The binder sits on a largely helical face of the target, a KTSC domain-containing protein from Pseudonocardiaceae, where basic side chains lie beside an exposed tryptophan and several acidic residues. Both antibody chains, heavy and light, reach this face.

Target sequence: MLVRRQAVSSTSIASVGYDAGSSTLEVEFRNGHVYQYLEVAKRVYWELMSSESVGAYLNREIRDQHEFRRVR

Starting design, heavy and light variable domains: VH: EVKLVESGGGLVKPGGSLKLSCAASGFTLSDSFMSWVRQTADKRLEWVASIDNFGVIDYSGSVKGRFTISRDIARNILYLQMSSLRSEDTAMYYCARAKTLKVKLAYWGQGTLVTVSA VL: DVVVTQTPLSLPVSLGDQASISCRSSQSLVTRSGNTFLEWYLQKPGQSPKLLIYKVSNRYSGVPDRFSGSGSGTDFTLKISRVEAEDLGVYYCFQTTVDPDTFGGGTKLEIK

Co-folded model of the target and the binder:
């Protein structure tokens, strides 16, 4: 677990957090699973958080572009 | 109206420490993306550090490990704790507030001067 | 780090002239989503910098329409169609597309 996550309005994602020092994005899904995506640039995190659909952005721009690990 | 007032600058010897303050009014720091930016005597500008409304912090490589950005939400003050100061840290230090994440440096204070000299 | 190079370093003008300032980055400033975060600032003597243009070409609130920004990829331009005395000072471009955020070196707009 990295940093505090912020709740988001999404059908699939419950919360998102980001650590700039490690360039790691942490995503809690509504099914209770928590994933960390590695080498995520700060600008990508900001685009995710400012997107009209956090879930769609994650699937399109992040999930297949970054190594990840499940942490819960 | 948004207002930012920096203070705490002064003369310090190399290796020394100094804590800068940025008193904010017209908005709440807890809702804001805040930055420190410095300007050297040759007028070059350099981003130094930022903190967003969720507490996500980032530092330039030139200050990482030596400077700490922080904030006192109750007093609405942004800080920059500077340690292990070097002559190249001599600059006018500004705090700045984003209007949006797409416009990071929309509001600037007047700056506070830090001089690092033997 | 992305290096942002401004030219010219000094731009002497007469009032009423058109002025053009160039900003070139060492790598593309286009995000995965197709956005470009390139800004222009003016610092008048004795003042802090003030925002003029954001996202390449959008004038910030209260900025006169004689200021315009353009460009894409790595090459960007700020134009001033008719220079006024209040426009004198140092202009900076600033990119926030690629970490870390970096400024250009500045262009001083001054009277001949």
């Amino acid at each position: 677990m990295l940093v505090r996550r912020q709740a988001v309005s999404s059908t699939s994602i419950a919360s998102v957090g980001y650590d700039a020092g490690s360039s790691t994005l942490e995503v809690e899904f509504r099914n209770g699973h928590v994933y960390q995506y590695l080498e995520v640039a700060k600008r990508v995190y900001w685009e995710l958080m400012s997107s009209e659909s956090v879930g769609a952005y994650l699937n399109r721009e992040i999930r297949d572009q970054h190594e990840f690990r499940r942490v819960r | 109206e948004v207002k930012l007032v920096e203070s705490g600058g002064g003369l310090v010897k190399p290796g020394g420490s100094l804590k800068l303050s940025c008193a904010a009014s017209g908005f709440t720091l807890s809702d804001s993306f805040m930055s420190w930016v410095r300007q050297t005597a040759d007028k070059r500008l350099e981003w130094v550090a930022s903190i967003d409304n969720f507490g996500v912090i980032d530092y330039s490589g030139s200050v990482k490990g030596r400077f700490t950005i922080s904030r006192d939400i109750a007093r609405n003050i942004l800080y920059l704790q500077m340690s292990s100061l070097r002559s190249e840290d001599t600059a006018m230090y500004y705090c700045a507030r984003a209007k949006t994440l797409k416009v990071k440096l929309a509001y600037w204070g007047q700056g506070t001067l830090v001089t690092v000299s033997a | 780090d992305v290096v942002v190079t401004q030219t010219p370093l000094s731009l002497p003008v007469s009032l009423g002239d058109q002025a053009s300032i160039s900003c070139r980055s060492s790598q593309s400033l286009v995000t995965r989503s197709g956005n470009t975060f390139l800004e222009w600032y003016l610092q008048k003597p004795g003042q802090s910098p003030k925002l003029l243009i954001y996202k390449v070409s959008n004038r910030y609130s209260g900025v006169p329409d004689r200021f315009s920004g353009s460009g894409s990829g790595t090459d960007f331009t700020l134009k001033i169609s008719r220079v006024e005395a209040e426009d004198l000072g140092v202009y900076y471009c600033f990119q926030t597309t690629v970490d870390p955020d970096t400024f250009g070196g500045g262009t001083k707009l001054e009277i001949k």

Residues are numbered sequentially along each chain, not by an antibody scheme. Every structure and every binding call on this page comes from computation; none of it is measured.

In the starting model, the target's W46 is the greasy centre of the site, touched by heavy F33, L101 and K104. The target's K42 forms a salt bridge with heavy D58 and a hydrogen bond, through its backbone, with the side chain of light D99. Light F37 and T96 cover the target's R43, light T31 and S33 hydrogen-bond to its E47, and light R32 reaches its E61 and H66. At the heavy-chain edge, F54 rests on the target's Q6 and V56 on its Y18.

The first variant carries heavy K99L, in CDR-H3. In silico, K99L should not alter affinity for the target, and the parent stays as it is. K99 has no lasting contact with the target, and neither does L99. Light T31 loses its hydrogen bond to the target's E47, but the prediction hardly moves. The likely reason is that this side chain touches nothing on the target, so its charge matters little.

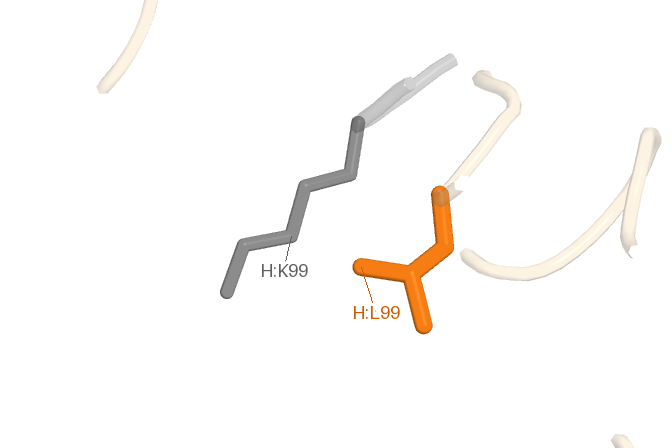
Heavy K99L, with the old side chain in gray and the new one in orange; no target residue is close enough to be drawn. Dashes in these pictures mark polar contacts in a single prediction; only those that persist from model to model count as bonds in the text.

Heavy K104A is also in CDR-H3. If K104A is made, binding to the target is likely to be better, so this variant becomes the parent. K104 lies against the target's W46, but it also brings a positive charge close to the target's K42 and R43. A104 makes no lasting contact at all. The gain probably comes from removing that repulsion. In the new model, light D101 also forms a salt bridge with the target's K42, and light N35 hydrogen-bonds to its E47.

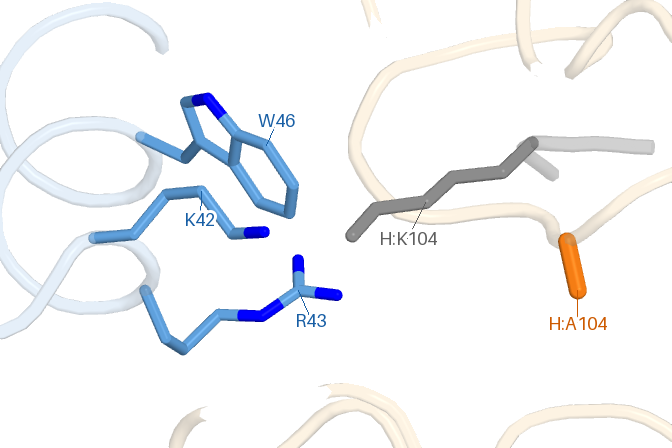
Heavy K104A beside the target's K42, R43 and W46.

Light D99L changes an acidic residue in CDR-L3. After D99L, the binder is predicted to bind much more loosely, and the parent is kept. In the parent, the D99 side chain hydrogen-bonds to the backbone of the target's K42 and lies against that lysine. With L99, the model finds no binding arrangement it can trust, so there are no new contacts to read. A plausible cause is that leucine has neither the charge nor the hydrogen-bonding groups to replace aspartate next to a lysine.

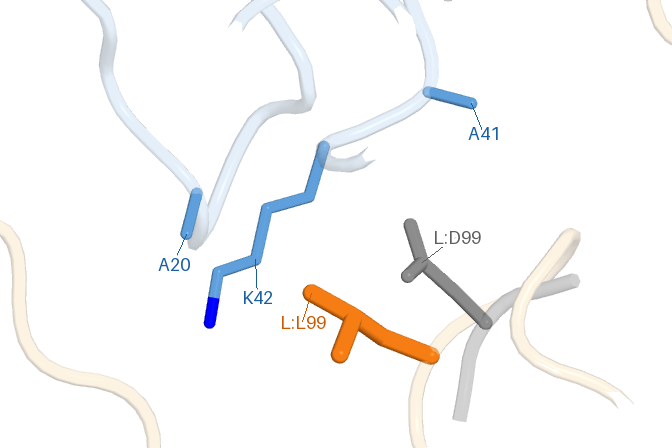
Light D99L near the target's A20, A41 and K42.

Heavy D52E, in CDR-H2, keeps the negative charge and lengthens the side chain. For D52E, the model expects binding to fall, and the parent stays. D52 only grazes the target's Y45 and W46, whereas E52 hydrogen-bonds to Y45. On paper that is a gain, so the contacts don't explain the result.

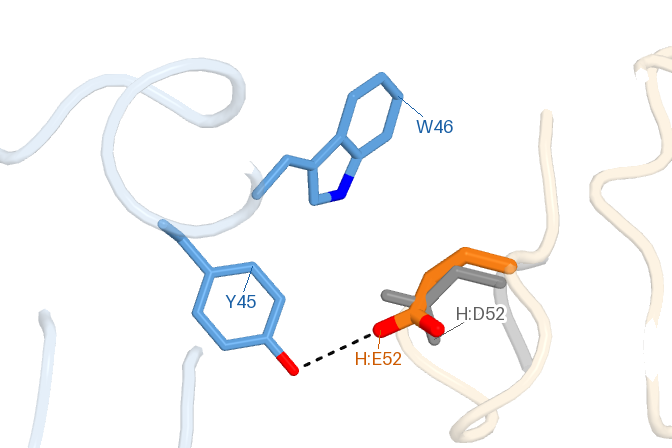
Heavy D52E beside the target's Y45 and W46.

Heavy V56I, also in CDR-H2, adds a little greasy bulk. For the V56I variant, we'd expect binding to be weaker than the parent's, so it isn't carried forward. V56 sits against the target's Y45; I56 keeps that contact and adds Y18. Here too the contact list looks slightly richer while the prediction gets worse, and nothing in it says why.

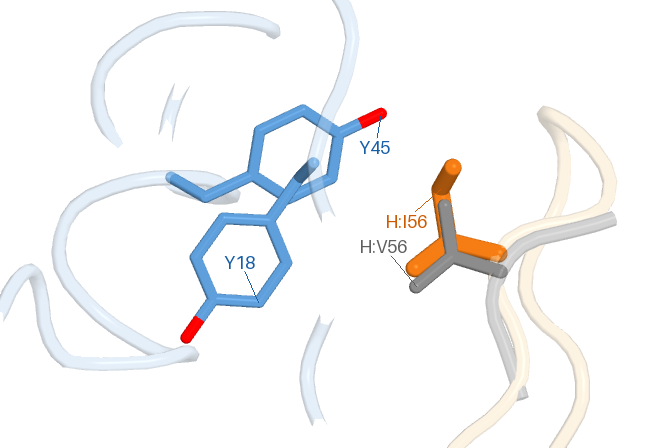
Heavy V56I beside the target's Y18 and Y45.

Light R32K, in CDR-L1, trades one positive side chain for another. In silico, R32K should lower affinity for the target, and the parent is unchanged. The R32 side chain hydrogen-bonds to the backbone of the target's E61 and to H66, and also lies against V44. K32 merely skims E61 and Q65. The charge is the same, so the loss probably reflects lysine's smaller capacity for hydrogen bonding.

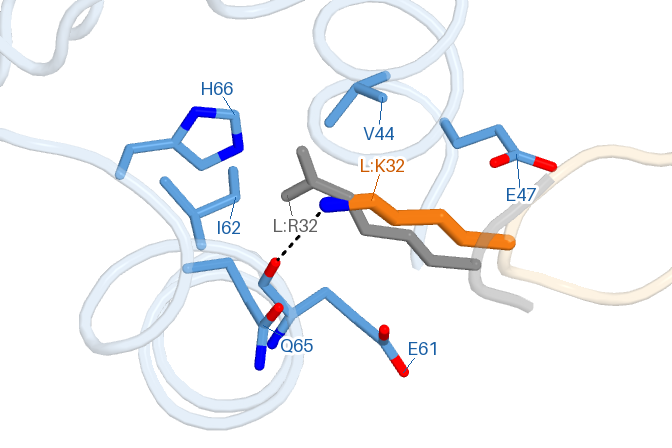
Light R32K among the target's V44, E47, E61, I62, Q65 and H66.

One variant combines heavy L101Y in CDR-H3, light F37S in CDR-L1 and light D99A in CDR-L3. If all three swaps are made, binding to the target is likely to be far poorer, and the parent stays. The parent has L101 against the target's W46, F37 against R43, and D99 bonded to the backbone of K42. The variant gives no trustworthy pose, so its contacts can't be compared. Losing the acid at 99 may well contribute, as D99L is also predicted to do badly, but the three effects can't be separated.

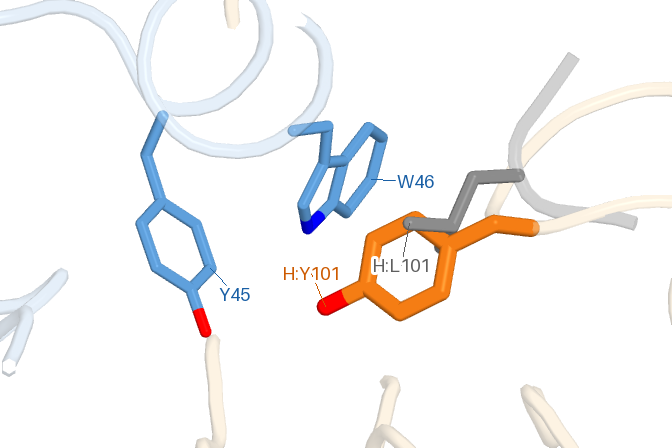
Heavy L101Y, with the variant laid onto the parent's pose, near the target's Y45 and W46.

Light F37Y, in CDR-L1, adds a hydroxyl to an aromatic ring. After F37Y, the binder is predicted to bind more tightly, and this variant becomes the parent. F37 lies against the target's R43. Y37 keeps that contact, extends onto E47 and hydrogen-bonds to it. The added hydroxyl is the probable source of the gain, since it gives the target's acid a polar partner while the contact with R43 is kept.

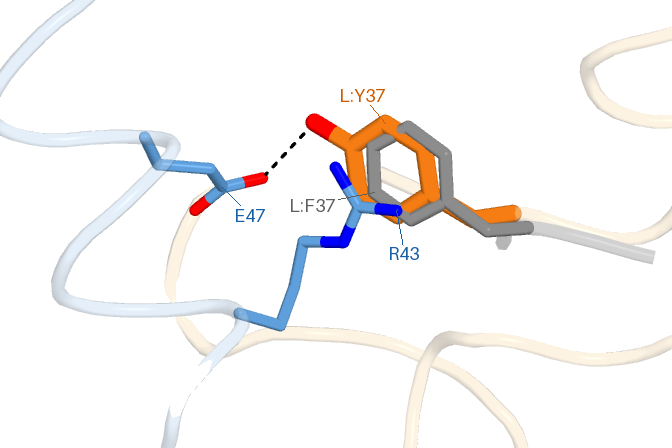
Light F37Y beside the target's R43 and E47.

Another triple variant carries heavy F54N in CDR-H2, with heavy A98I and V103L in CDR-H3. For these swaps together, the model expects binding to rise sharply, and the variant becomes the parent. N54 keeps the contact with the target's Q6 but gives up M49. I98, where alanine touched nothing, now lies against W46. L103 covers R43, W46 and E47, and its backbone hydrogen-bonds to R43. The whole pose shifts too: light R32 gains a salt bridge with the target's E39, while light T31 and S33 lose their bonds to E47. Extra greasy surface around W46 is a reasonable explanation, but no single swap can be credited.

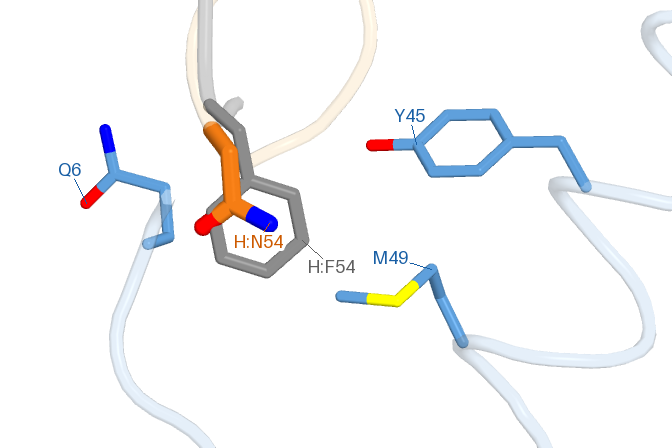
Heavy F54N near the target's Q6, Y45 and M49.

Light T31R puts a long basic side chain in CDR-L1, next to R32. For the T31R variant, we'd expect binding to be weaker than the parent's, so the parent stays. Both residues touch the target's V44, and the R31 side chain adds a hydrogen bond to the backbone of E61. Meanwhile light R32 loses its salt bridge with E39, its bond to the backbone of Q65 and its contact with H66. The new arginine may simply disturb the one already working there.

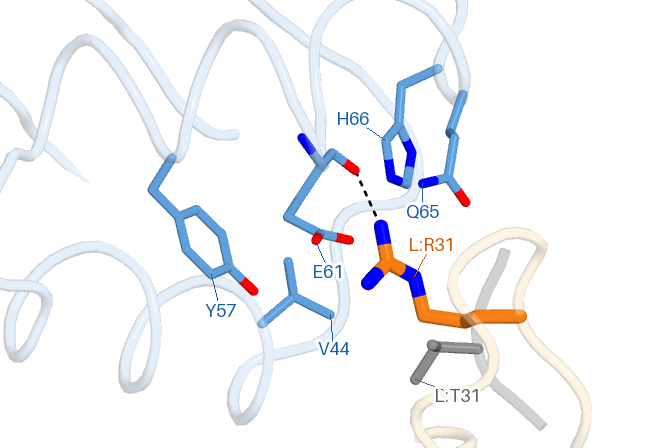
Light T31R near the target's V44, Y57, E61, Q65 and H66.

Heavy I98M in CDR-H3, light S33N in CDR-L1 and light D101W in CDR-L3 come together in one variant. In silico, the trio should lower affinity for the target, and the parent is kept. M98 still covers the target's W46, and N33 keeps S33's hydrogen bond to E61. The clearest change is at 101, where aspartate's salt bridges with K42 and R43 give way to tryptophan resting on K42 and W46. Losing an acid beside two basic residues is a likely factor, though the swaps aren't tested apart.

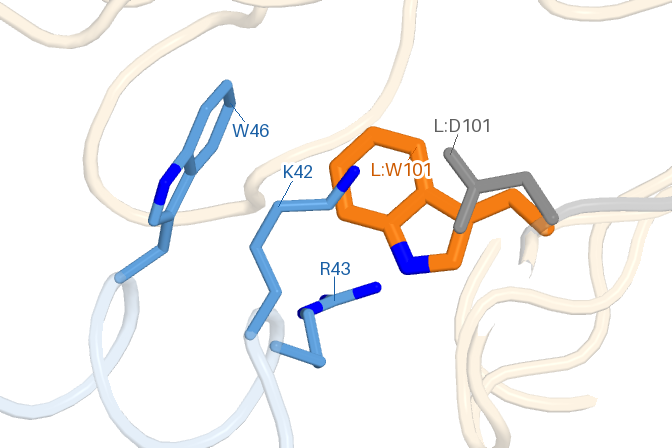
Light D101W beside the target's K42, R43 and W46.

Heavy D52W, I57L and D58Q all fall in CDR-H2. If the three are made, binding to the target is likely to be far poorer, and the parent stays. W52 spreads over the target's Y18, K42, Y45 and W46, but D52's hydrogen bond to Y45 goes. Q58 barely meets K42, where D58 had a salt bridge, and heavy V56 loses both its tyrosines. Residue 57 has little contact either way. The missing charge pair at 58 may weigh most, but the combination leaves that open.

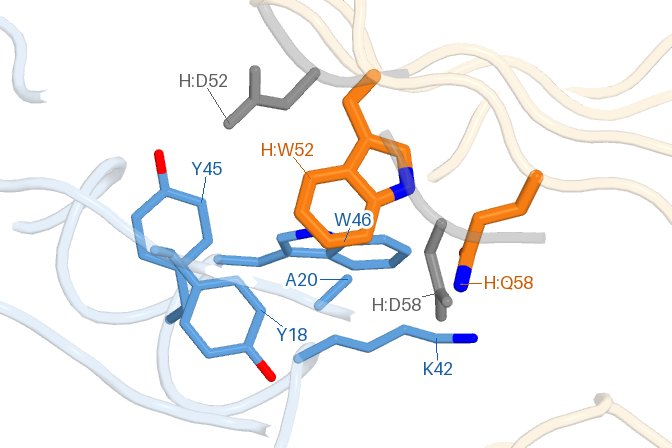
Heavy D52W and D58Q near the target's Y18, A20, K42, Y45 and W46.

Heavy D58Y in CDR-H2 is paired with light F94I and D99P, both in CDR-L3. After these swaps, the binder is predicted to bind far more loosely, and the parent is unchanged. In the parent, D58 and D99 both engage the target's K42, while F94 touches nothing lastingly. The variant has no reliable pose. Removing two acids from around one lysine is the simplest suspect, but their shares can't be told apart.

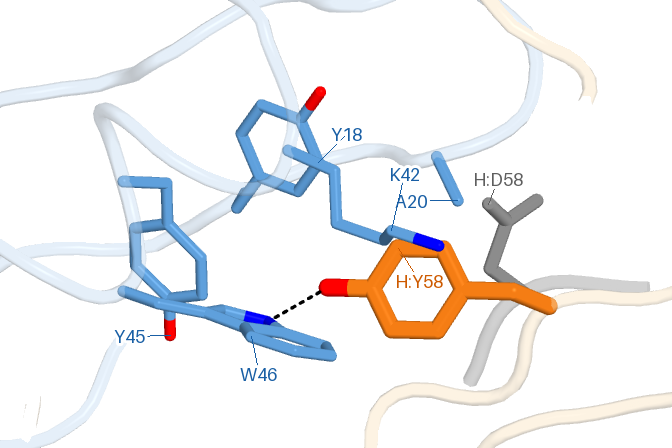
Heavy D58Y near the target's Y18, A20, K42, Y45 and W46.

Heavy D58E in CDR-H2 joins heavy L101F and L103T in CDR-H3. For this set, the model expects binding to fall steeply, so the parent stays. E58 keeps the salt bridge with the target's K42 and the contact with A20. F101 picks up W46, E47 and S50, and its backbone bonds to R43. T103, however, only brushes R43, where L103 covered R43, W46 and E47. Swapping leucine for a smaller, more polar residue could account for part of the drop, but this variant doesn't isolate it.

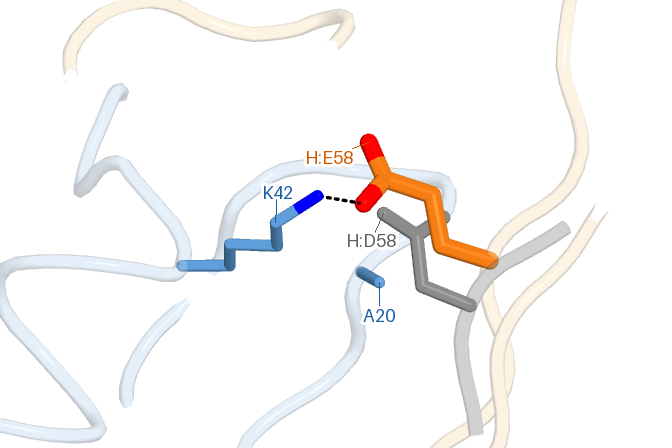
Heavy D58E beside the target's A20 and K42.

Heavy D58P in CDR-H2, light S33F in CDR-L1 and light T97I in CDR-L3 make up a further variant. For the D58P, S33F and T97I variant, we'd expect binding to be far weaker than the parent's, and it isn't adopted. P58 still touches the target's A20 and K42 but can't form the salt bridge. F33 lies against V44 and E61 without S33's hydrogen bond to E61. Light R32 also loses its salt bridge with E39, and residue 97 hardly matters to the contacts. Lost polar pairing is the likely theme, with no way to divide the blame.

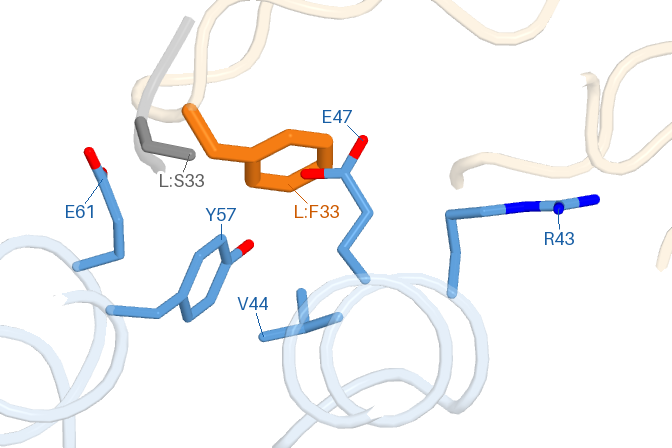
Light S33F, with the parent laid onto the variant's pose, near the target's R43, V44, E47, Y57 and E61.

The overall best design is therefore the parent carrying heavy K104A, F54N, A98I and V103L with light F37Y. It is predicted to bind far more tightly than the starting design.

Final design, heavy and light variable domains: VH: EVKLVESGGGLVKPGGSLKLSCAASGFTLSDSFMSWVRQTADKRLEWVASIDNNGVIDYSGSVKGRFTISRDIARNILYLQMSSLRSEDTAMYYCARIKTLKLALAYWGQGTLVTVSA VL: DVVVTQTPLSLPVSLGDQASISCRSSQSLVTRSGNTYLEWYLQKPGQSPKLLIYKVSNRYSGVPDRFSGSGSGTDFTLKISRVEAEDLGVYYCFQTTVDPDTFGGGTKLEIK

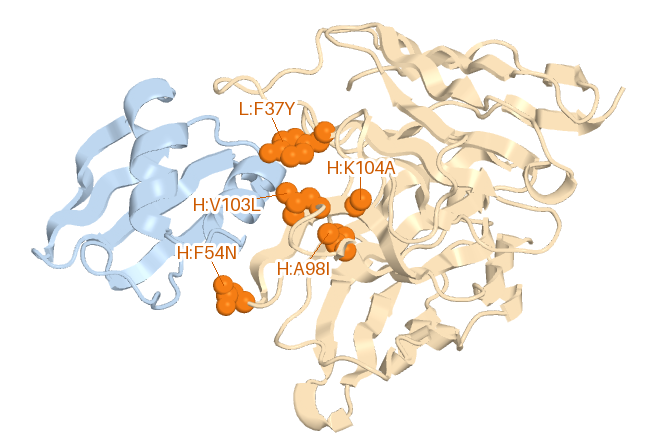
The whole final complex, with the target in pale blue, the binder in pale orange and the side chains that differ from the start as orange spheres.

Taken together, the predictions favor a binder that matches this face's charges and covers its tryptophan. Around the target's K42 and R43 they favor acids: light D99 above all, since D99L alone is predicted to be far worse, and probably heavy D58 and light D101, whose replacements appear only in combinations. D58E keeps its salt bridge in a variant that still does badly, so that position remains uncertain. Extra positive charge here is best avoided, as K104A suggests.

W46 wants greasy cover, which heavy F33, I98 and L103 supply, though the benefit of I98 and L103 is seen only alongside F54N. E47 suits light Y37, an aromatic ring with a hydroxyl. Around E39, E61, Q65 and H66, light R32 should stay arginine, with T31 beside it left small; S33 looks better small and polar, though it is tested only in company. Heavy D52 and V56 are best left alone, since even the conservative D52E and V56I are predicted to cost affinity for reasons the contacts don't show. Heavy K99 looks free to change, at least to leucine.